The target was a DUF4469 domain-containing protein from Bacteroides fragilis.

Target sequence: MIKEKVTPHIGLVTDLTTGQIDGKITPGGMVLVTGCNIKIENGNKPVCEAIQLSHQNGEVICIDPPFEMNEPHILKFKIPDSLPTGEYTLTIKTRFAGKDKRLLTQEQTLVYMLKLIREE

Starting binder sequence: QLAIIIARQIAEEIRYDYENEGSISEDTLEEFASSLRRFLREDFSEEDYNAGIKEFERVAKEVLRELNQ

A model of the two together, with the target as the first chain:
Amino acid sequence: MIKEKVTPHIGLVTDLTTGQIDGKITPGGMVLVTGCNIKIENGNKPVCEAIQLSHQNGEVICIDPPFEMNEPHILKFKIPDSLPTGEYTLTIKTRFAGKDKRLLTQEQTLVYMLKLIREE
Amino acid sequence: QLAIIIARQIAEEIRYDYENEGSISEDTLEEFASSLRRFLREDFSEEDYNAGIKEFERVAKEVLRELNQ
Repeated sequence: MIKEKVTPHIGLVTDLTTGQIDGKITPGGMVLVTGCNIKIENGNKPVCEAIQLSHQNGEVICIDPPFEMNEPHILKFKIPDSLPTGEYTLTIKTRFAGKDKRLLTQEQTLVYMLKLIREE
Repeated sequence: QLAIIIARQIAEEIRYDYENEGSISEDTLEEFASSLRRFLREDFSEEDYNAGIKEFERVAKEVLRELNQ
């Protein structure tokens, strides 16, 4: 029986445009997610639902692959320009199981609260 | 400075990896460092790159010391 690794963990989400680390993100900008076991892997299933932004109004946007970086400790991807401002939940779904190149039997889900803000 | 902040954050994630395994291999430590180098190489000056690597090494050593005792 394969022992499960620690569940994926998001340590910090950084807006690479402004340098802010407090969850404030610029639409159209580049975002860096640092953590553990956050590499997107889902075998044969589409990865287009693996990173999602859910607006407080109920609208859900998927972040399209390929991602700028997709590694066990770093995700780097662009936020679409068109997104309305407001509060969002970032959802990351992955079956990454570490160096063994196996997939977890159950997809793991991480959530992180963001606020999308446009600077004047 | 952003390079230092990200370097520190990546080094701190060593704690979570250690909690699952009770130890951490040199290969895993190198994976953390390599990810940081790849991130820093594209968007940062040589000065900021070097500062980030130095900060990662400092924090990683401190984290490992704390975990070992």

All structures and binding outcomes described here were predicted computationally rather than measured.

## Round 1: N20S and E42R

In the starting binder, the first parent, N20 (helix 1) grazed target K3, and E42 (helix 2) lay near the like-charged target E68. Together, N20S and E42R were expected to leave affinity essentially unchanged and were not retained. S20 made no stable contact and R42 scarcely reached E68, suggesting that both positions were too peripheral to matter much.

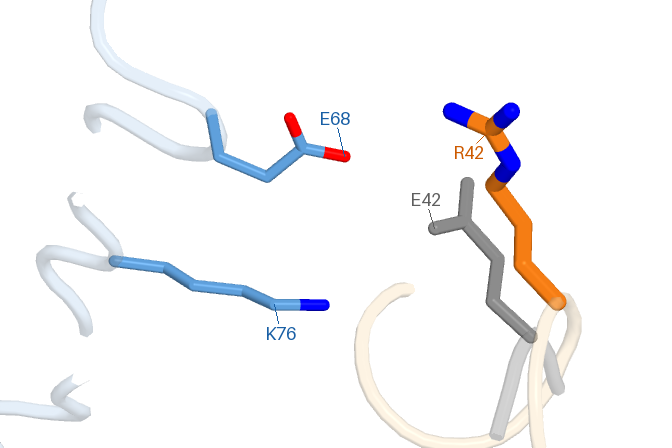
E42R beside target E68 and K76, with the old side chain in gray, the new one in orange and target residues in blue. Throughout, dashed lines are the polar contacts of just the one model drawn; only those that persist from model to model count as bonds in the text.

## Round 2: I5V and S35Y

Binder I5 (helix 1) lightly touched target I21, while S35 (helix 2) hydrogen-bonded to target E71 and rested against I74. Combining I5V with S35Y was expected to reduce affinity sharply, so the parent was kept. V5 packed against target I21, and Y35 met E71 and P72 without the serine's hydrogen bond or I74 contact. The ring may have been too bulky for this site, although its effect was not isolated.

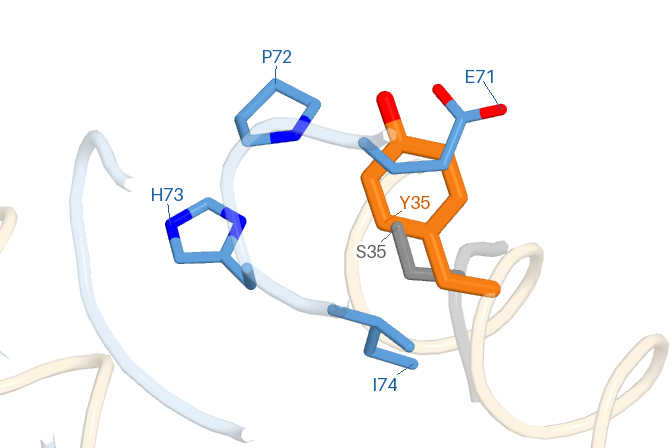
S35Y with target E71, P72, H73 and I74.

## Round 3: L2F and Q9N

L2F and Q9N altered helix 1, where L2 brushed target T14, L16 and G19, and Q9 lay against target L12. The pair was expected to reduce affinity and was discarded. F2 packed against target L16, T18 and G19, N9 kept the L12 contact, and binder N20 gained a hydrogen bond to the target T7 backbone. These contacts did not explain the decline.

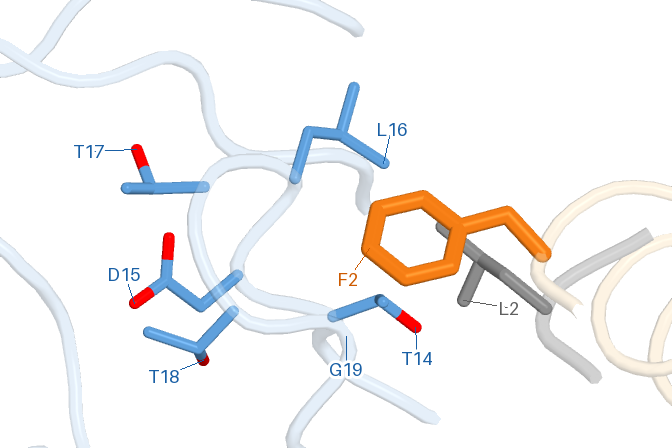
L2F alongside the target segment from T14 to G19.

## Round 4: F39L

Binder F39 (helix 2) covered a hydrophobic patch formed by target L16, L32, M69 and I74. Little change in affinity was expected from F39L, and phenylalanine stayed. L39 reached all of the patch except L16, which binder F44 now contacted. A smaller hydrophobic side chain therefore appeared adequate, even though binder I6 also lost touch with target T14.

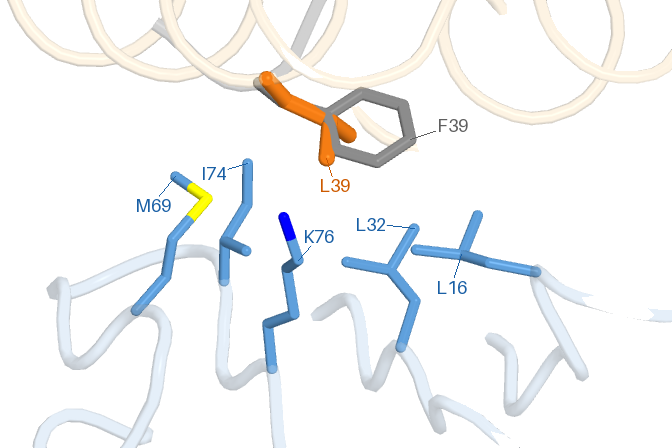
F39L among target L16, L32, M69, I74 and K76.

## Round 5: E13S and D27Q

Binder E13 (helix 1) hydrogen-bonded to target H9 and sat against G35 and C36, whereas D27 (helix 2) only skimmed target K99. E13S with D27Q was expected to reduce affinity, leaving the parent in place. S13 hardly reached target G35, and Q27 had no persistent partner. Serine was probably too short to cover this surface, and a new hydrogen bond from binder Y16 to target H9 apparently did not compensate.

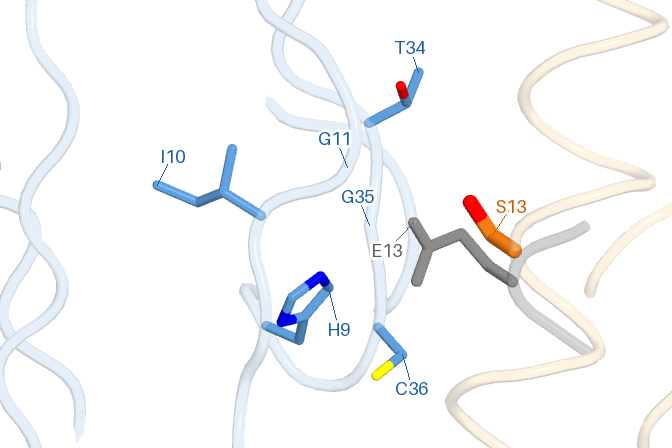
E13S near target H9, T34, G35 and C36.

## Round 6: S35D

S35D placed a carboxylate on helix 2, where serine had hydrogen-bonded to target E71 and contacted I74. This substitution was expected to enhance affinity, and the variant became the parent. D35 nestled against target E71, H73 and I74 and hydrogen-bonded to both the backbone and the side chain of H73. These bonds, well suited to a compact acceptor, seemingly outweighed repulsion from the nearby E71.

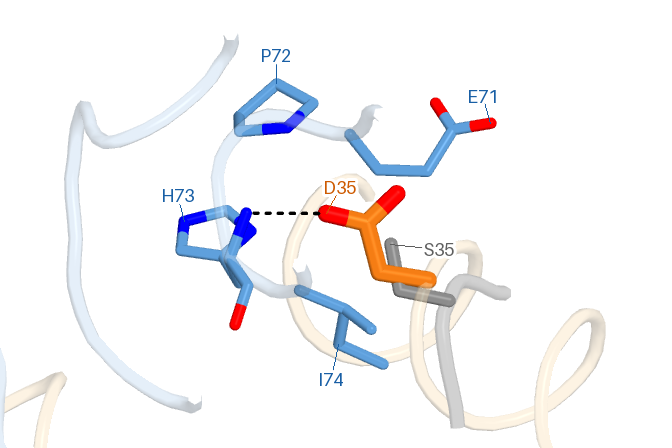
S35D with target E71, P72, H73 and I74.

## Round 7: E13V and F39R

E13V replaced the binder glutamate that engaged target H9 and G35, and F39R replaced the ring lying over target L16, L32, M69 and I74. The combination was expected to reduce affinity greatly and was dropped. The binder could not be placed reliably on the target, so new contacts could not be assigned. Forcing a charge onto the hydrophobic patch was a plausible cause, though valine may have contributed.

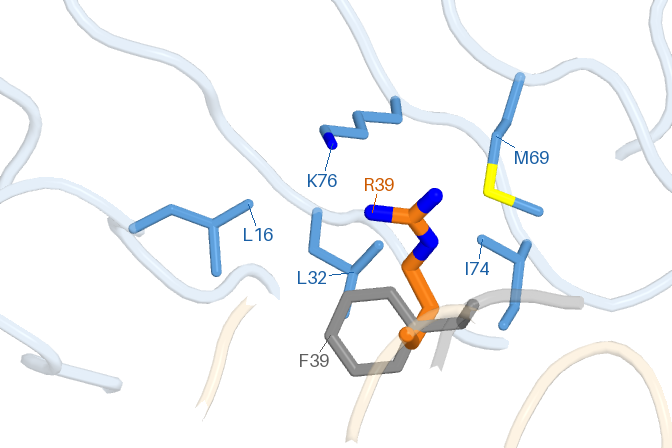
F39R with target L16, L32, M69, I74 and K76.

## Round 8: I10L and E31T

Binder I10 (helix 1) contacted target T34 and I74, and E31 (helix 2) leaned on target K99. With I10L and E31T, expected affinity stayed about level, and neither was adopted. L10 shifted to target H73, which T31 also grazed. Binder Q9 and N20 gained contacts with target G11 and T7, respectively, while binder Y16 left target C36, so gains and losses may have balanced.

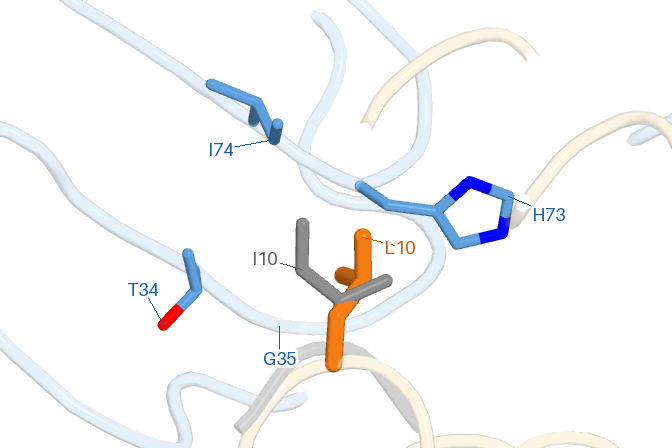
I10L near target T34, G35, H73 and I74.

## Round 9: E13T and L36A

E13T changed the binder residue that bonded to target H9 and touched G35, while L36A shortened a helix 2 leucine in marginal contact with target I74. A large reduction in affinity was expected, and the parent stood. T13 stayed against G35 and bonded to its backbone instead of H9, A36 made no stable contact, and binder Y16 lost target C36. Threonine's modest helix propensity, or loss of support that L36 might have given the binder's core, could have been responsible.

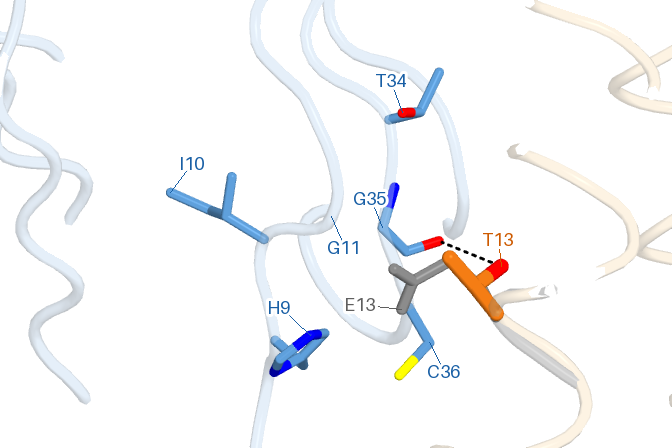
E13T near target H9, T34, G35 and C36.

## Round 10: Q9E and I10V

On helix 1, Q9 touched target L12 and I10 spanned target T34 and I74. Q9E and I10V were expected to have little joint effect on affinity and were not carried forward. E9 kept L12 and V10 kept T34, but V10 no longer reached I74, and binder Y16 parted from target C36. Neither lost contact seemed essential in this setting.

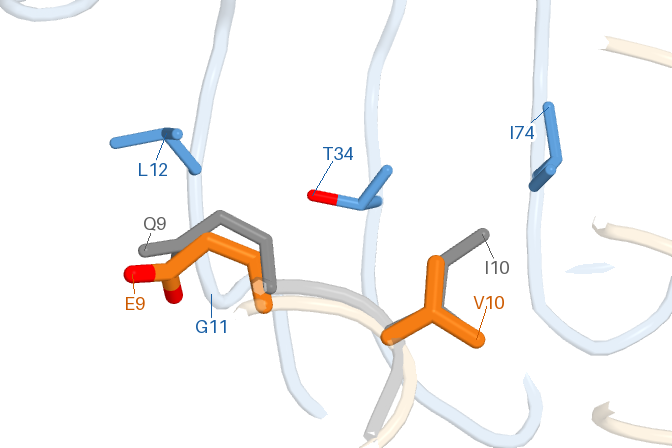
Q9E and I10V with target G11, L12, T34 and I74.

## Round 11: D35M and L36W

Binder D35 hydrogen-bonded to target H73 and contacted E71 and I74, while its neighbor L36 just reached I74. Introducing D35M and L36W was expected to reduce affinity substantially, and both were rejected. M35 lay against target H73 and I74 without hydrogen bonds, and W36 found no lasting target contact. Binder I10 and E31 also lost target I74 and K99, respectively. The missing polar bonds probably mattered, and tryptophan may have disturbed packing between the helices.

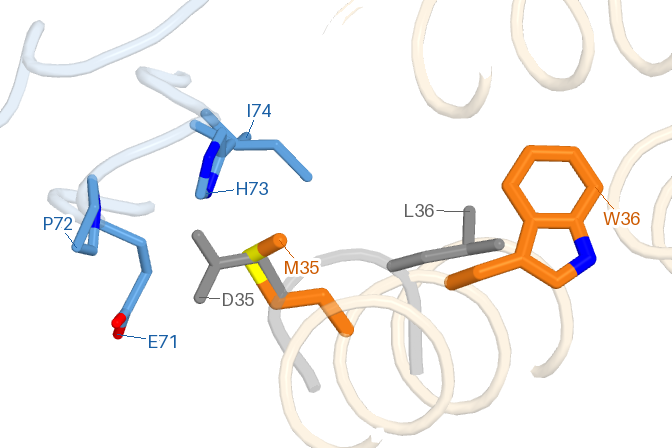
D35M and L36W with target E71, P72, H73 and I74.

## Round 12: I6S and Y16N

I6S and Y16N put smaller polar residues on helix 1, where I6 had covered target T14 and L32, and Y16 target H9 and C36. They were expected to reduce affinity, so the parent remained. S6 only brushed target L16 and L32, N16 retained H9 alone, and binder E13 lost its hydrogen bond to H9. Less nonpolar coverage likely loosened the helix on the target strands, but the two effects could not be separated.

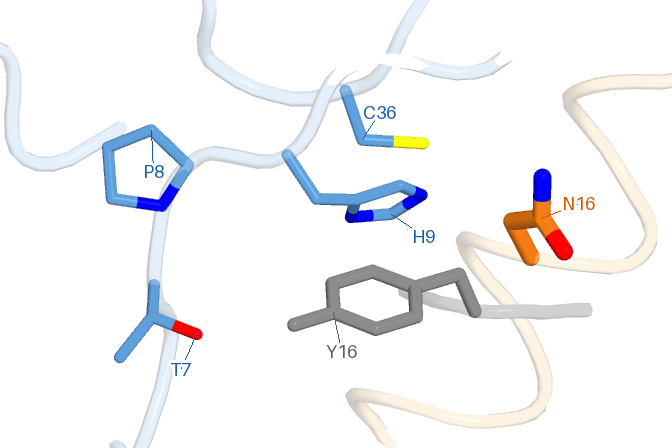
Y16N beside target T7, P8, H9 and C36.

## Round 13: E13L and D35K

E13L and D35K replaced the binder carboxylates that hydrogen-bonded to target H9 and H73, respectively. A steep reduction in affinity was expected, and the variant was set aside. L13 contacted target G35 and H73. K35 formed a salt bridge with target E71 but lacked the bonds to H73, and binder F39 lost target I74. Charge pairing appeared a poor replacement for aspartate's hydrogen bonds, although this round did not isolate either substitution.

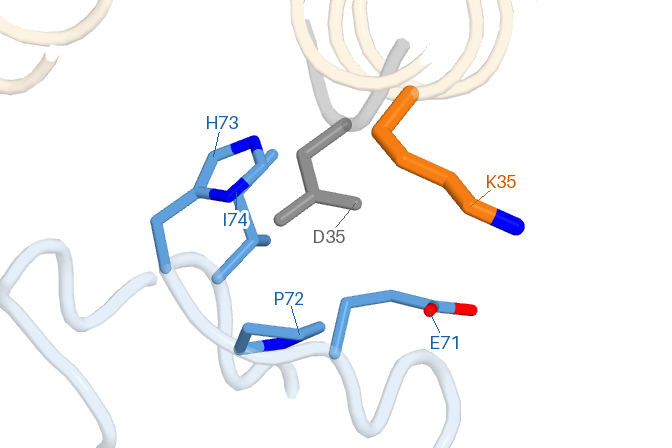
D35K with target E71, P72, H73 and I74.

## Round 14: E13K and E31Q

In the parent, E13 engaged target H9 and G35, and E31 touched target K99. E13K plus E31Q was expected to reduce affinity markedly and was not kept. K13 preserved the H9 hydrogen bond and G35 contact, while Q31 moved to target P72 and H73. Binder I10 lost target T34, and binder Y16 lost target H9 and C36, suggesting that the altered charges unsettled helix 1.

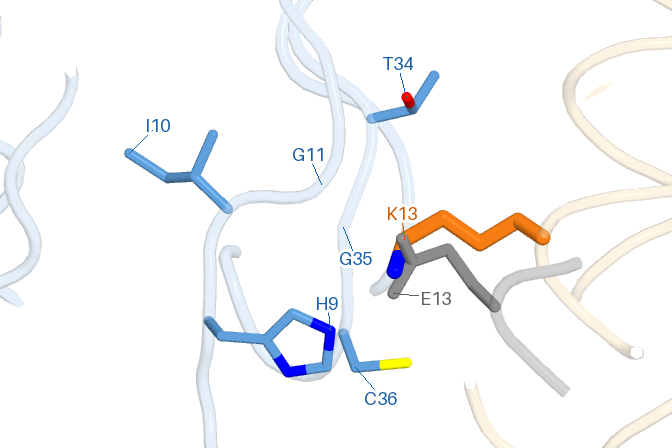
E13K near target H9, T34, G35 and C36.

## Round 15: E31Q and D43P

Binder E31 rested on target K99, and D43, in the loop after helix 2, formed a salt bridge with target K76. Pairing E31Q with D43P was expected to reduce affinity severely, and the parent was retained. Neither new residue held a target contact, and binder D35 lost its hold on target H73. Removing both acids near target lysines, perhaps with backbone strain from proline, may have displaced helix 2.

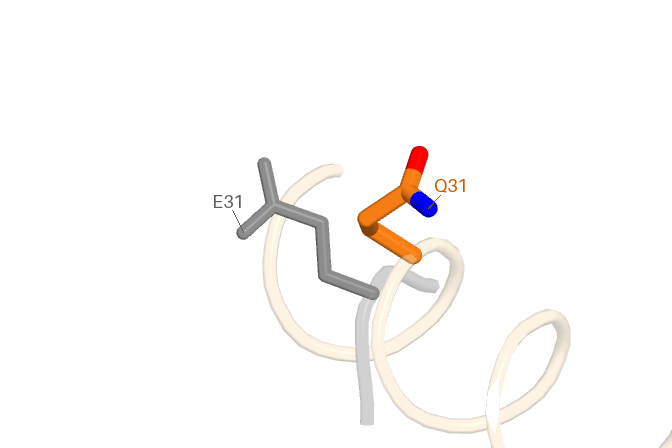
E31Q, with the parent binder superimposed on the new pose and no target residue near enough to be drawn.

## Round 16: R38F and D43E

Binder R38 (helix 2) contacted target M69 and formed a salt bridge with E71, while D43 paired with target K76. Affinity was expected to hold roughly steady with R38F and D43E, which were not adopted. F38 lay against M69 and E71, and E43 maintained the bridge to K76. Packing may thus have sufficed at position 38, and either acid seemed suitable at position 43.

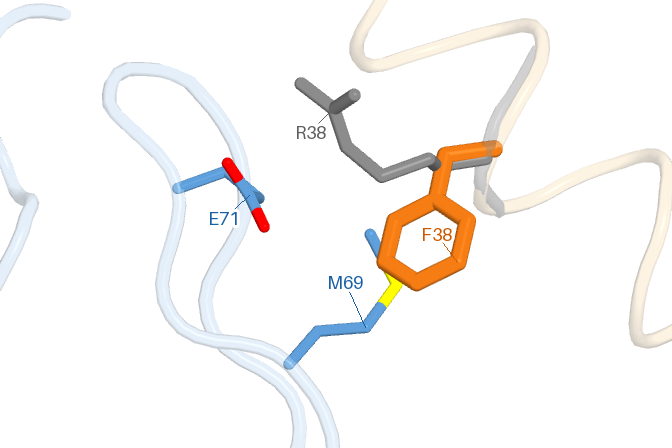
R38F beside target M69 and E71.

## Round 17: E13L and E21K

On helix 1, E13 bonded to target H9 and touched G35, while E21 grazed target V6. E13L with E21K was expected to enhance affinity, and both were carried forward. L13 packed across target T34, G35 and C36, and binder Q9 gained hydrogen bonds to target T14 and T34. K21 made only glancing contact with target E4. Leucine plausibly seated the helix more snugly, but an electrostatic contribution from K21 could not be excluded. In hindsight, D35K was the likelier liability in round 13.

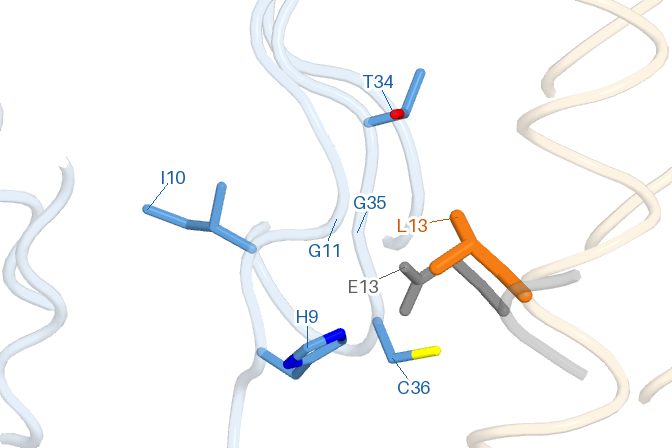
E13L near target H9, T34, G35 and C36.

## Final design

The best design carried E13L, E21K and S35D, which together were expected to enhance affinity greatly over the starting binder. Its interface was predicted with confidence.

Final binder sequence: QLAIIIARQIAELIRYDYENKGSISEDTLEEFASDLRRFLREDFSEEDYNAGIKEFERVAKEVLRELNQ

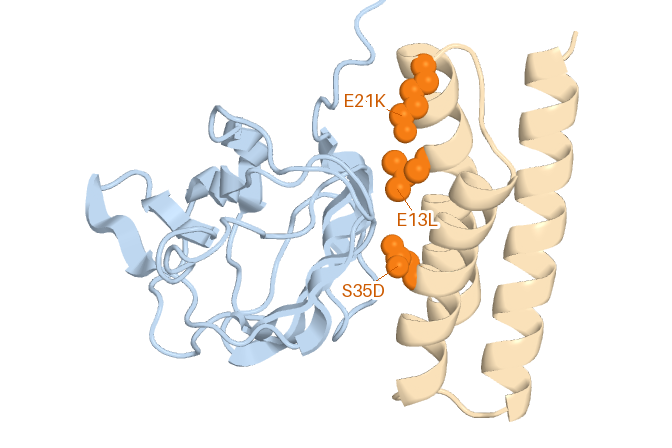
The final complex, with the target in pale blue, the binder in pale orange and the side chains introduced by E13L, E21K and S35D as orange spheres.

## What the predictions favored

On helix 1, the predictions favored largely nonpolar coverage of the target strands: binder I6 on target T14 and L32, I10 on T34 and I74, L13 on T34 through C36, and Y16 on H9 and C36. Binder Q9 added hydrogen bonds to target T14 and T34. Leucine and valine appeared tolerable at position 10. Leucine at position 13 was favored alongside K21, whereas serine, threonine, valine and lysine there occurred only in disfavored pairs.

On helix 2, the clearest preference was for aspartate at binder position 35, hydrogen-bonded to target H73 despite the like charge of E71. Position 39 suited phenylalanine or leucine against the hydrophobic patch, position 38 accepted arginine or phenylalanine, and loop position 43 suited an acid facing target K76.

With the caveat that each was tested alongside another substitution, the predictions argued against tyrosine, methionine or lysine at binder position 35, arginine at 39, proline at 43, glutamine at 31, alanine or tryptophan at 36, and small polar residues at 6 and 16.